The target was an HTH APSES-type domain-containing protein from Rhizopus.

Target sequence: MDLNHSRPSLNVVDWEHENTACYQIEARDICVSRRQDNDMVNCTKLLNLAGLSRTRREAILNDEGHRVVARVGSMALKGVWLPLDRAKYLAETYGLTDLLYPLLVNDPSNFLSSQSN

Starting nanobody, numbered sequentially along the chain: QVQLQESGGGLVQAGGSLRLSCAASGGTSRIKEMAWFRQAPGKAREFAAGIRVRSDSTDYEDSVKGRFTISRDNAKNTMYLQMNSLKPEDTAVYYCAAAVIVRSPSFSPEEEYNYWGKGTQVTVSS

This is the structural model for those sequences.
Amino acid sequence: MDLNHSRPSLNVVDWEHENTACYQIEARDICVSRRQDNDMVNCTKLLNLAGLSRTRREAILNDEGHRVVARVGSMALKGVWLPLDRAKYLAETYGLTDLLYPLLVNDPSNFLSSQSN
Amino acid sequence: QVQLQESGGGLVQAGGSLRLSCAASGGTSRIKEMAWFRQAPGKAREFAAGIRVRSDSTDYEDSVKGRFTISRDNAKNTMYLQMNSLKPEDTAVYYCAAAVIVRSPSFSPEEEYNYWGKGTQVTVSS
Repeated sequence: MDLNHSRPSLNVVDWEHENTACYQIEARDICVSRRQDNDMVNCTKLLNLAGLSRTRREAILNDEGHRVVARVGSMALKGVWLPLDRAKYLAETYGLTDLLYPLLVNDPSNFLSSQSN
Repeated sequence: QVQLQESGGGLVQAGGSLRLSCAASGGTSRIKEMAWFRQAPGKAREFAAGIRVRSDSTDYEDSVKGRFTISRDNAKNTMYLQMNSLKPEDTAVYYCAAAVIVRSPSFSPEEEYNYWGKGTQVTVSS
């Protein structure tokens, strides 16, 4: 029920395989997630949100020294995960800071929706 | 795994003060919120005070507001509960609890806390 809302909302999704949950924000039909257990951010999805080609995204991500590749999970969770500070740098570089700030702040929990129902 | 150890409980006269401590160890970087719960004899365990680790936001059960203060020392991974103006109805076992997942801006219900200490007795005599 978000067809008439323009502002991205922050949610929590479980990642049972990794025994954690993620903060998640959806913008332009792309979900960008941040693991609660270690604060890593799915930067494959972040760069996709920036509109970069697959080849360009892979080149950028292959240059990151502290990356973790997730090969299992939903499509929103698969990809290359980077530490929070690197994700903030990429968001700033590609003009995504305002769009993603609820995900990238020190404590995202204050931006979570109240329980529906 | 996260381990929690309470200290500072004891016997105190009504109107007195106690300071409880909860030291956290083992994987503490994953802790997102900590709380004190208390269980009086014959009653269910209830939330008393909580603190969010990243923001230091706090909340209190109504009956302790203004008398209890929860705080944290990040360097020591230790949570404190300063209990002032104690009343006999504050008599309870006090438990330290920690949650590693946050699902709401409100503090988590009891069943969402992953780790618990063994409890420390507080007894307030008339």

Nothing here was made or measured; all structures and binding effects are computed predictions.

## Variant 1: R103→I

Binder R103, in CDR3, formed a salt bridge with target D14. Replacing it with isoleucine was predicted to be strongly deleterious, and the starting design remained the template. The variant could not be placed reliably on the target. Isoleucine has no charge to offer a carboxylate, so the mutation probably removed an important anchor.

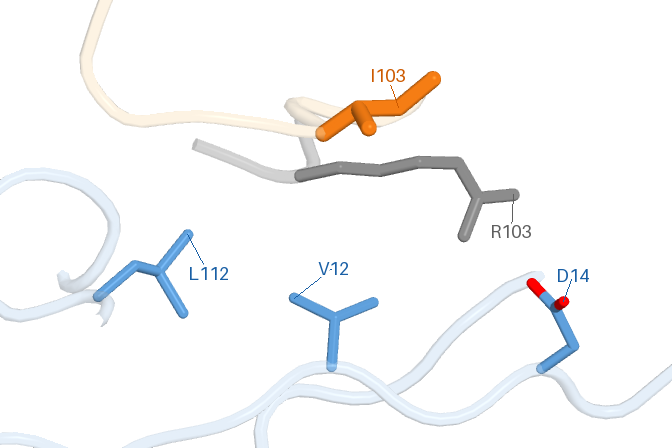
R103→I overlaid on the template's pose near target V12, D14 and L112, with the old side chain gray, the new one orange and target residues blue. The close-ups each come from a single predicted structure, whose polar contacts are dashed; the description keeps to bonds found in a majority of the models.

## Variant 2: I101→Y

Binder I101, also in CDR3, rested against target T20, A21 and Q36. Tyrosine here gave a large predicted loss and was not kept. No dependable binding geometry emerged, but the larger, rigid ring may have been unable to fit where isoleucine had sat.

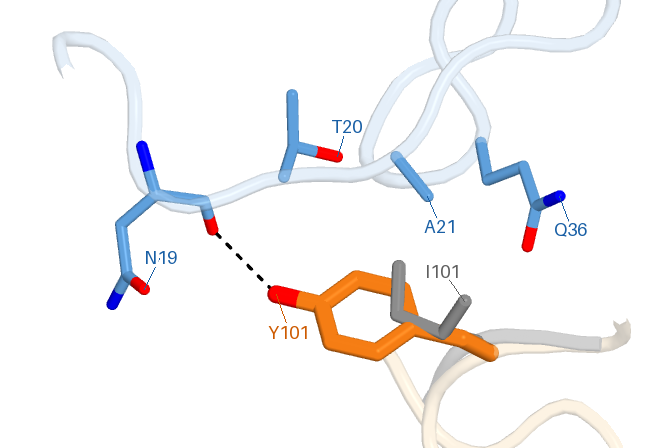
I101→Y with target N19, T20, A21 and Q36.

## Variant 3: R103→K

Lysine replaced binder R103, the partner of target D14. The mutation was predicted to be deleterious, so arginine stayed. K103 still bridged to D14, while binder R54 traded a hydrogen bond to target N106 for a packing contact. Keeping the charge likely explained why lysine cost less than isoleucine, though its single amine may not have matched the broader hydrogen-bonding face of arginine.

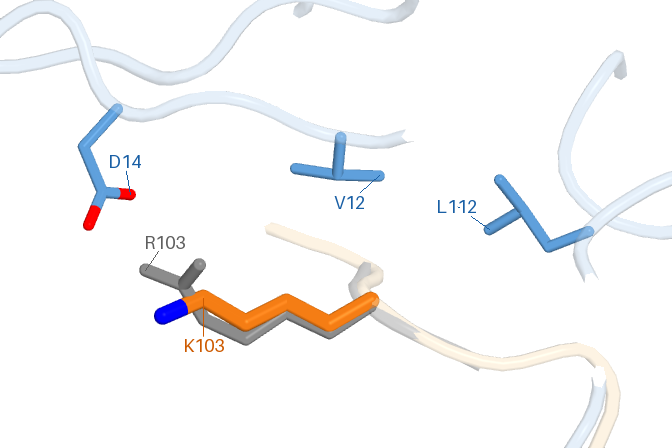
R103→K with target V12, D14 and L112.

## Variant 4: V102→I

In CDR3, binder V102 hydrogen-bonded through its backbone to target Q36 and lay against target S109. The change to isoleucine was predicted to be neutral, and the template kept valine. I102 made the same contacts. A backbone bond does not need a particular side chain, and the extra carbon apparently added little.

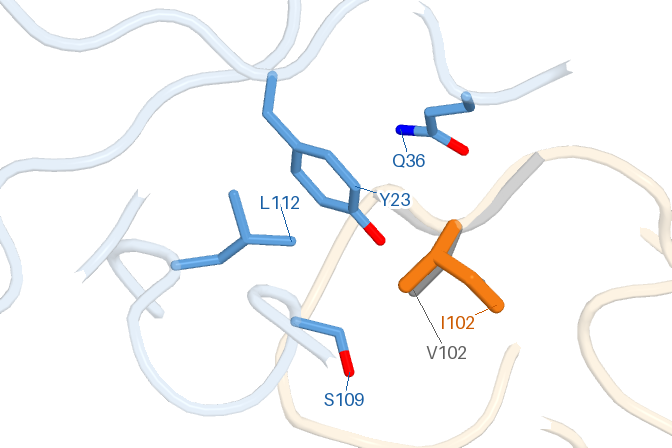
V102→I with target Y23, Q36, S109 and L112.

## Variant 5: I101→S

Serine took the place of binder I101, which touched target T20, A21 and Q36. A large loss was predicted, leaving the template unchanged. The modelled complex was too uncertain to read contacts from. Small, polar serine presumably gave up nonpolar packing; taken with tyrosine, this suggested a site suited to a medium-sized aliphatic side chain.

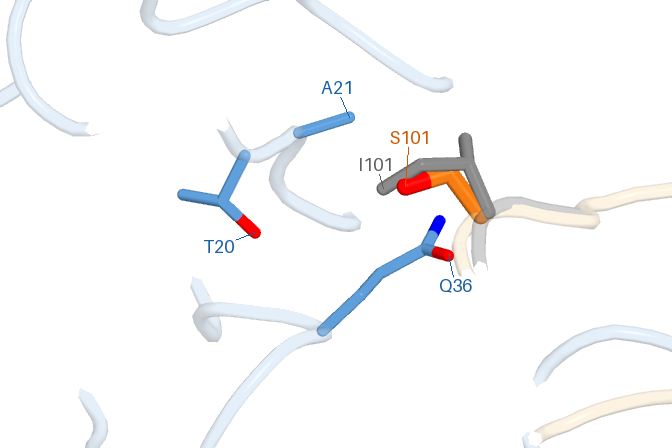
I101→S overlaid on the template's pose, with target T20, A21 and Q36.

## Variant 6: R52→L

Binder R52, in CDR2, made a hydrogen bond to target S109. Leucine was predicted to be strongly deleterious and was dropped. The variant had no trustworthy placement on the target. A hydrocarbon side chain cannot bond to the serine hydroxyl, and it probably suited this polar patch poorly.

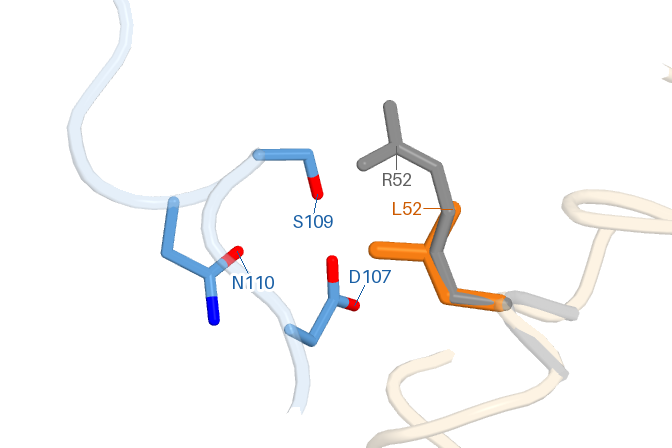
R52→L overlaid on the template's pose, with target D107, S109 and N110.

## Variant 7: R52→I

The same binder arginine, bonded to target S109, was changed to isoleucine. The predicted loss was large, and R52 was retained. Again the binding mode was unresolved. Two differently branched side chains had fared alike, pointing to the missing reach, charge or hydrogen bonding as the likely cause.

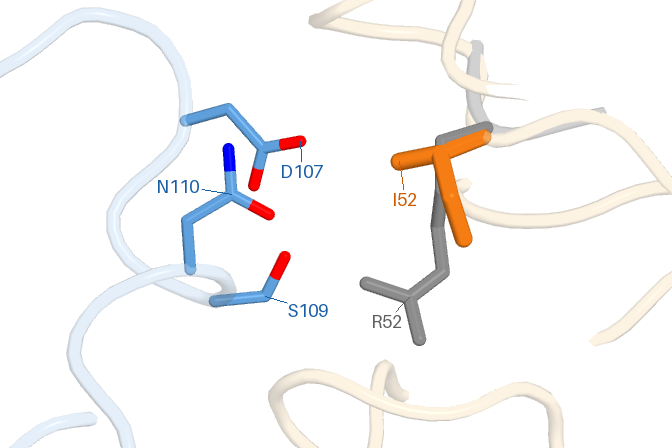
R52→I overlaid on the template's pose, with target D107, S109 and N110.

## Variant 8: K32→M

Binder K32, in CDR1, leaned on target Q36 and hydrogen-bonded to its backbone. Methionine was predicted to be beneficial, and this variant became the template. M32 gave up that bond but packed against both Y23 and Q36 of the target; elsewhere, binder R54 lost a hydrogen bond to target N106. Laying a flexible, nonpolar side chain against the aromatic ring plausibly outweighed the lost bonds.

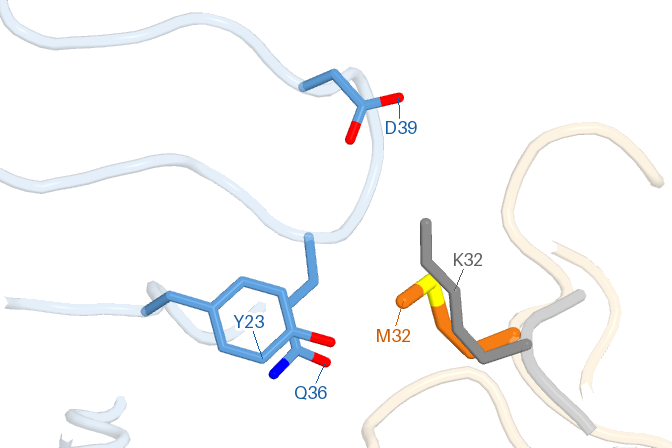
K32→M with target Y23, Q36 and D39.

## Variant 9: E33→Q

Binder E33, the next CDR1 residue, had no consistent contact with the target. Changing it to glutamine brought a large predicted gain, and the template now carried both M32 and Q33.

Q33 made no lasting contact either, but the surrounding interface shifted. Binder R52 gained a salt bridge with target D107, and binder M32 came against target D37. Binder R54 picked up a hydrogen bond to the backbone of target N38 and no longer sat near the like-charged target R34. It also lost the bond from its own backbone to target N106 and its packing against D107.

The benefit therefore seemed indirect. Removing a negative charge may have eased the approach to a surface bearing D37, D39 and D107, or freed the binder's arginines to engage it.

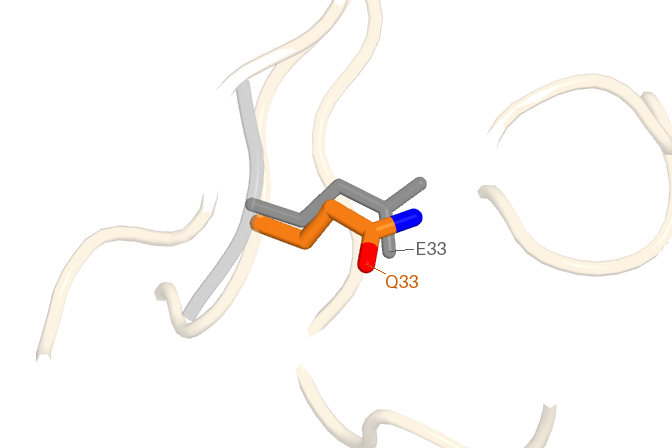
E33→Q, with no target residue near enough to be drawn.

## Variant 10: M32→Y

Binder M32, now resting on target Q36 and D37, was replaced with tyrosine. This was predicted to be strongly deleterious, so methionine stayed. Y32 hydrogen-bonded to target Y23 and D107 and packed against Y23 and Q36. However, binder S55 lost its packing against target N106 and D107, and binder R54 lost its bond to the target N38 backbone. The bulky ring may have made its own contacts at the expense of CDR2.

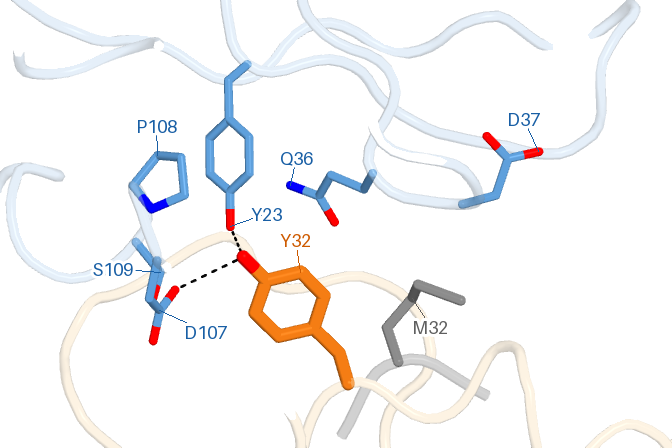
M32→Y with target Y23, Q36, D37, D107, P108 and S109.

## Variant 11: P105→I

In CDR3, binder P105 nestled against target N110, L112, S113 and S114. Isoleucine produced a predicted loss and was not carried forward. I105 kept these contacts and added a backbone-to-backbone hydrogen bond with S113. Yet the changes that had accompanied E33→Q were reversed: among them, binder R52 lost its salt bridge with target D107, and binder R54 again sat near target R34. Proline's rigidity may have helped hold the binder in the more favorable arrangement.

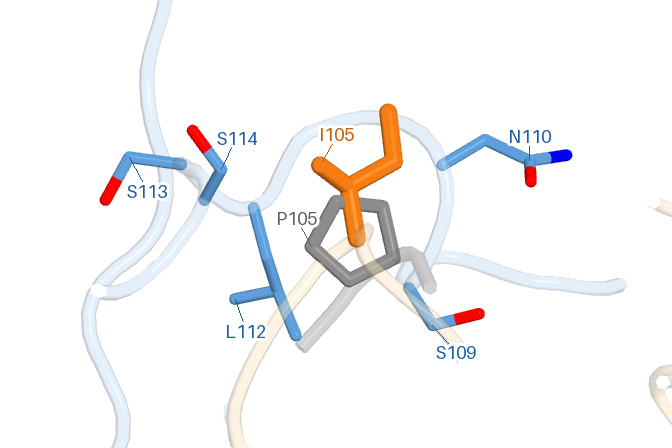
P105→I with target S109, N110, L112, S113 and S114.

## Variant 12: R52→N

In the template, binder R52 lay against target D107, formed a salt bridge with it and hydrogen-bonded to target S109. With asparagine, the prediction was a large loss, and the template stood. N52 made only a hydrogen bond to D107. Binder M32 also lost contact with target D37, as did binder R54 with target N38. Polarity alone appeared insufficient, since every shorter, uncharged replacement at this position had fared poorly.

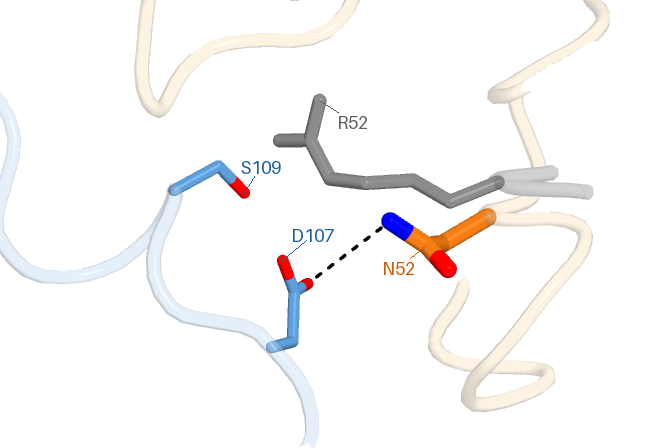
R52→N with target D107 and S109.

## Variant 13: S57→N

Binder S57, in CDR2, hydrogen-bonded to target D107. Asparagine was predicted to be neutral, and serine remained in the template. N57 preserved the bond and added some packing against D107. Either small polar side chain seemed able to serve as the donor.

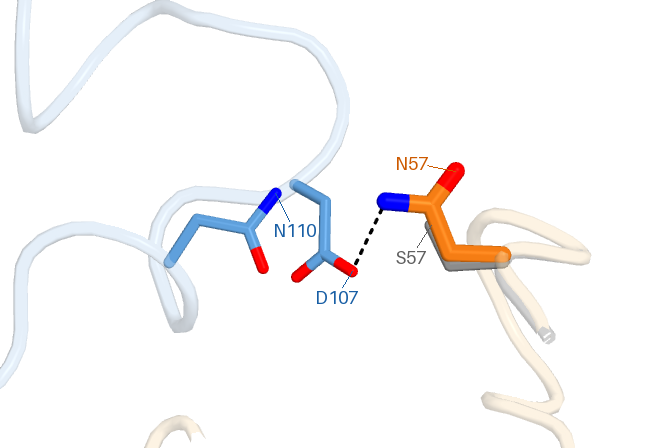
S57→N with target D107 and N110.

## Variant 14: S104→G

Binder S104, in CDR3, only grazed target S109 and L112. Trimming it to glycine left predicted binding essentially unchanged, and the mutation was not adopted. G104 brushed the same residues, suggesting that the serine side chain contributed little.

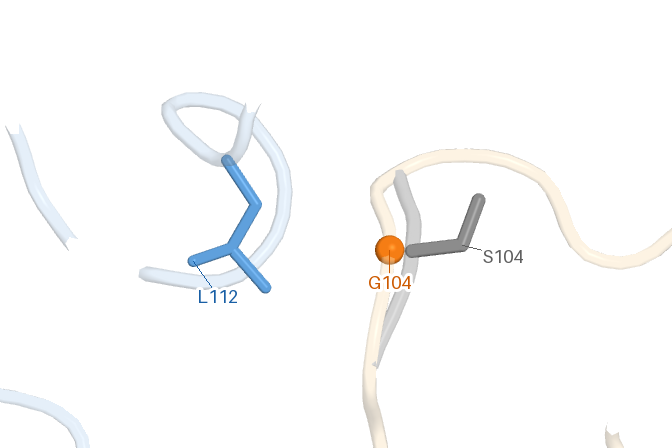
S104→G with target L112.

## Variant 15: R54→L

Binder R54, in CDR2, lay along target D37 and N38, bonded to the N38 backbone and formed a salt bridge with target D39. Leucine was predicted to be strongly deleterious, so arginine was kept. L54 merely skimmed target Q36, D37, N38 and D39. It probably lacked both the length and the positive, hydrogen-bonding tip needed to engage this acidic stretch.

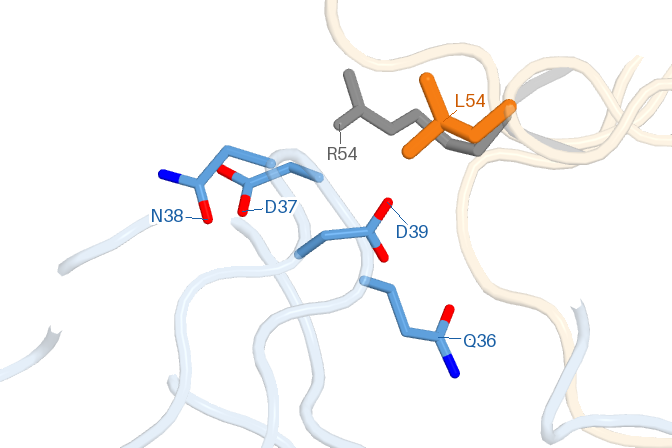
R54→L with target Q36, D37, N38 and D39.

## Final design

The best design carried K32→M and E33→Q. It showed a large predicted gain over the starting nanobody, and its interface was modelled with confidence.

Final sequence: QVQLQESGGGLVQAGGSLRLSCAASGGTSRIMQMAWFRQAPGKAREFAAGIRVRSDSTDYEDSVKGRFTISRDNAKNTMYLQMNSLKPEDTAVYYCAAAVIVRSPSFSPEEEYNYWGKGTQVTVSS

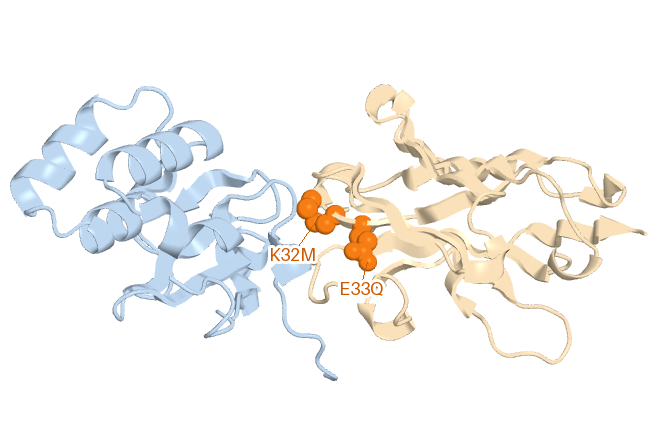
The whole final complex, with the target pale blue, the binder pale orange and the side chains changed by K32→M and E33→Q as orange spheres.

## What this target wants

The predictions favored binder arginines facing target aspartates: R52 with D107, R54 with D39 and R103 with D14. Every uncharged replacement tried at these positions gave a large predicted loss, and even lysine fell short at 103. Neutral glutamine was strongly preferred to glutamate at binder position 33, despite making no lasting contact.

Around these charges, the predictions favored moderately sized nonpolar side chains on the binder: M32 against target Q36 and D37, I101 against target A21, and P105 against target N110 and L112 to S114. Binder S55 and S57 supplied hydrogen bonds to target D107, although S55 was never varied, and the backbone of binder V102 bonded to target Q36. Conservative changes at binder positions 57, 102 and 104 were predicted to be neutral.

The computed outcomes argued against tyrosine at binder position 32 or 101, serine at 101 and isoleucine at 105. They also cautioned against gaining a local hydrogen bond while giving up contacts made by the CDR2 arginines.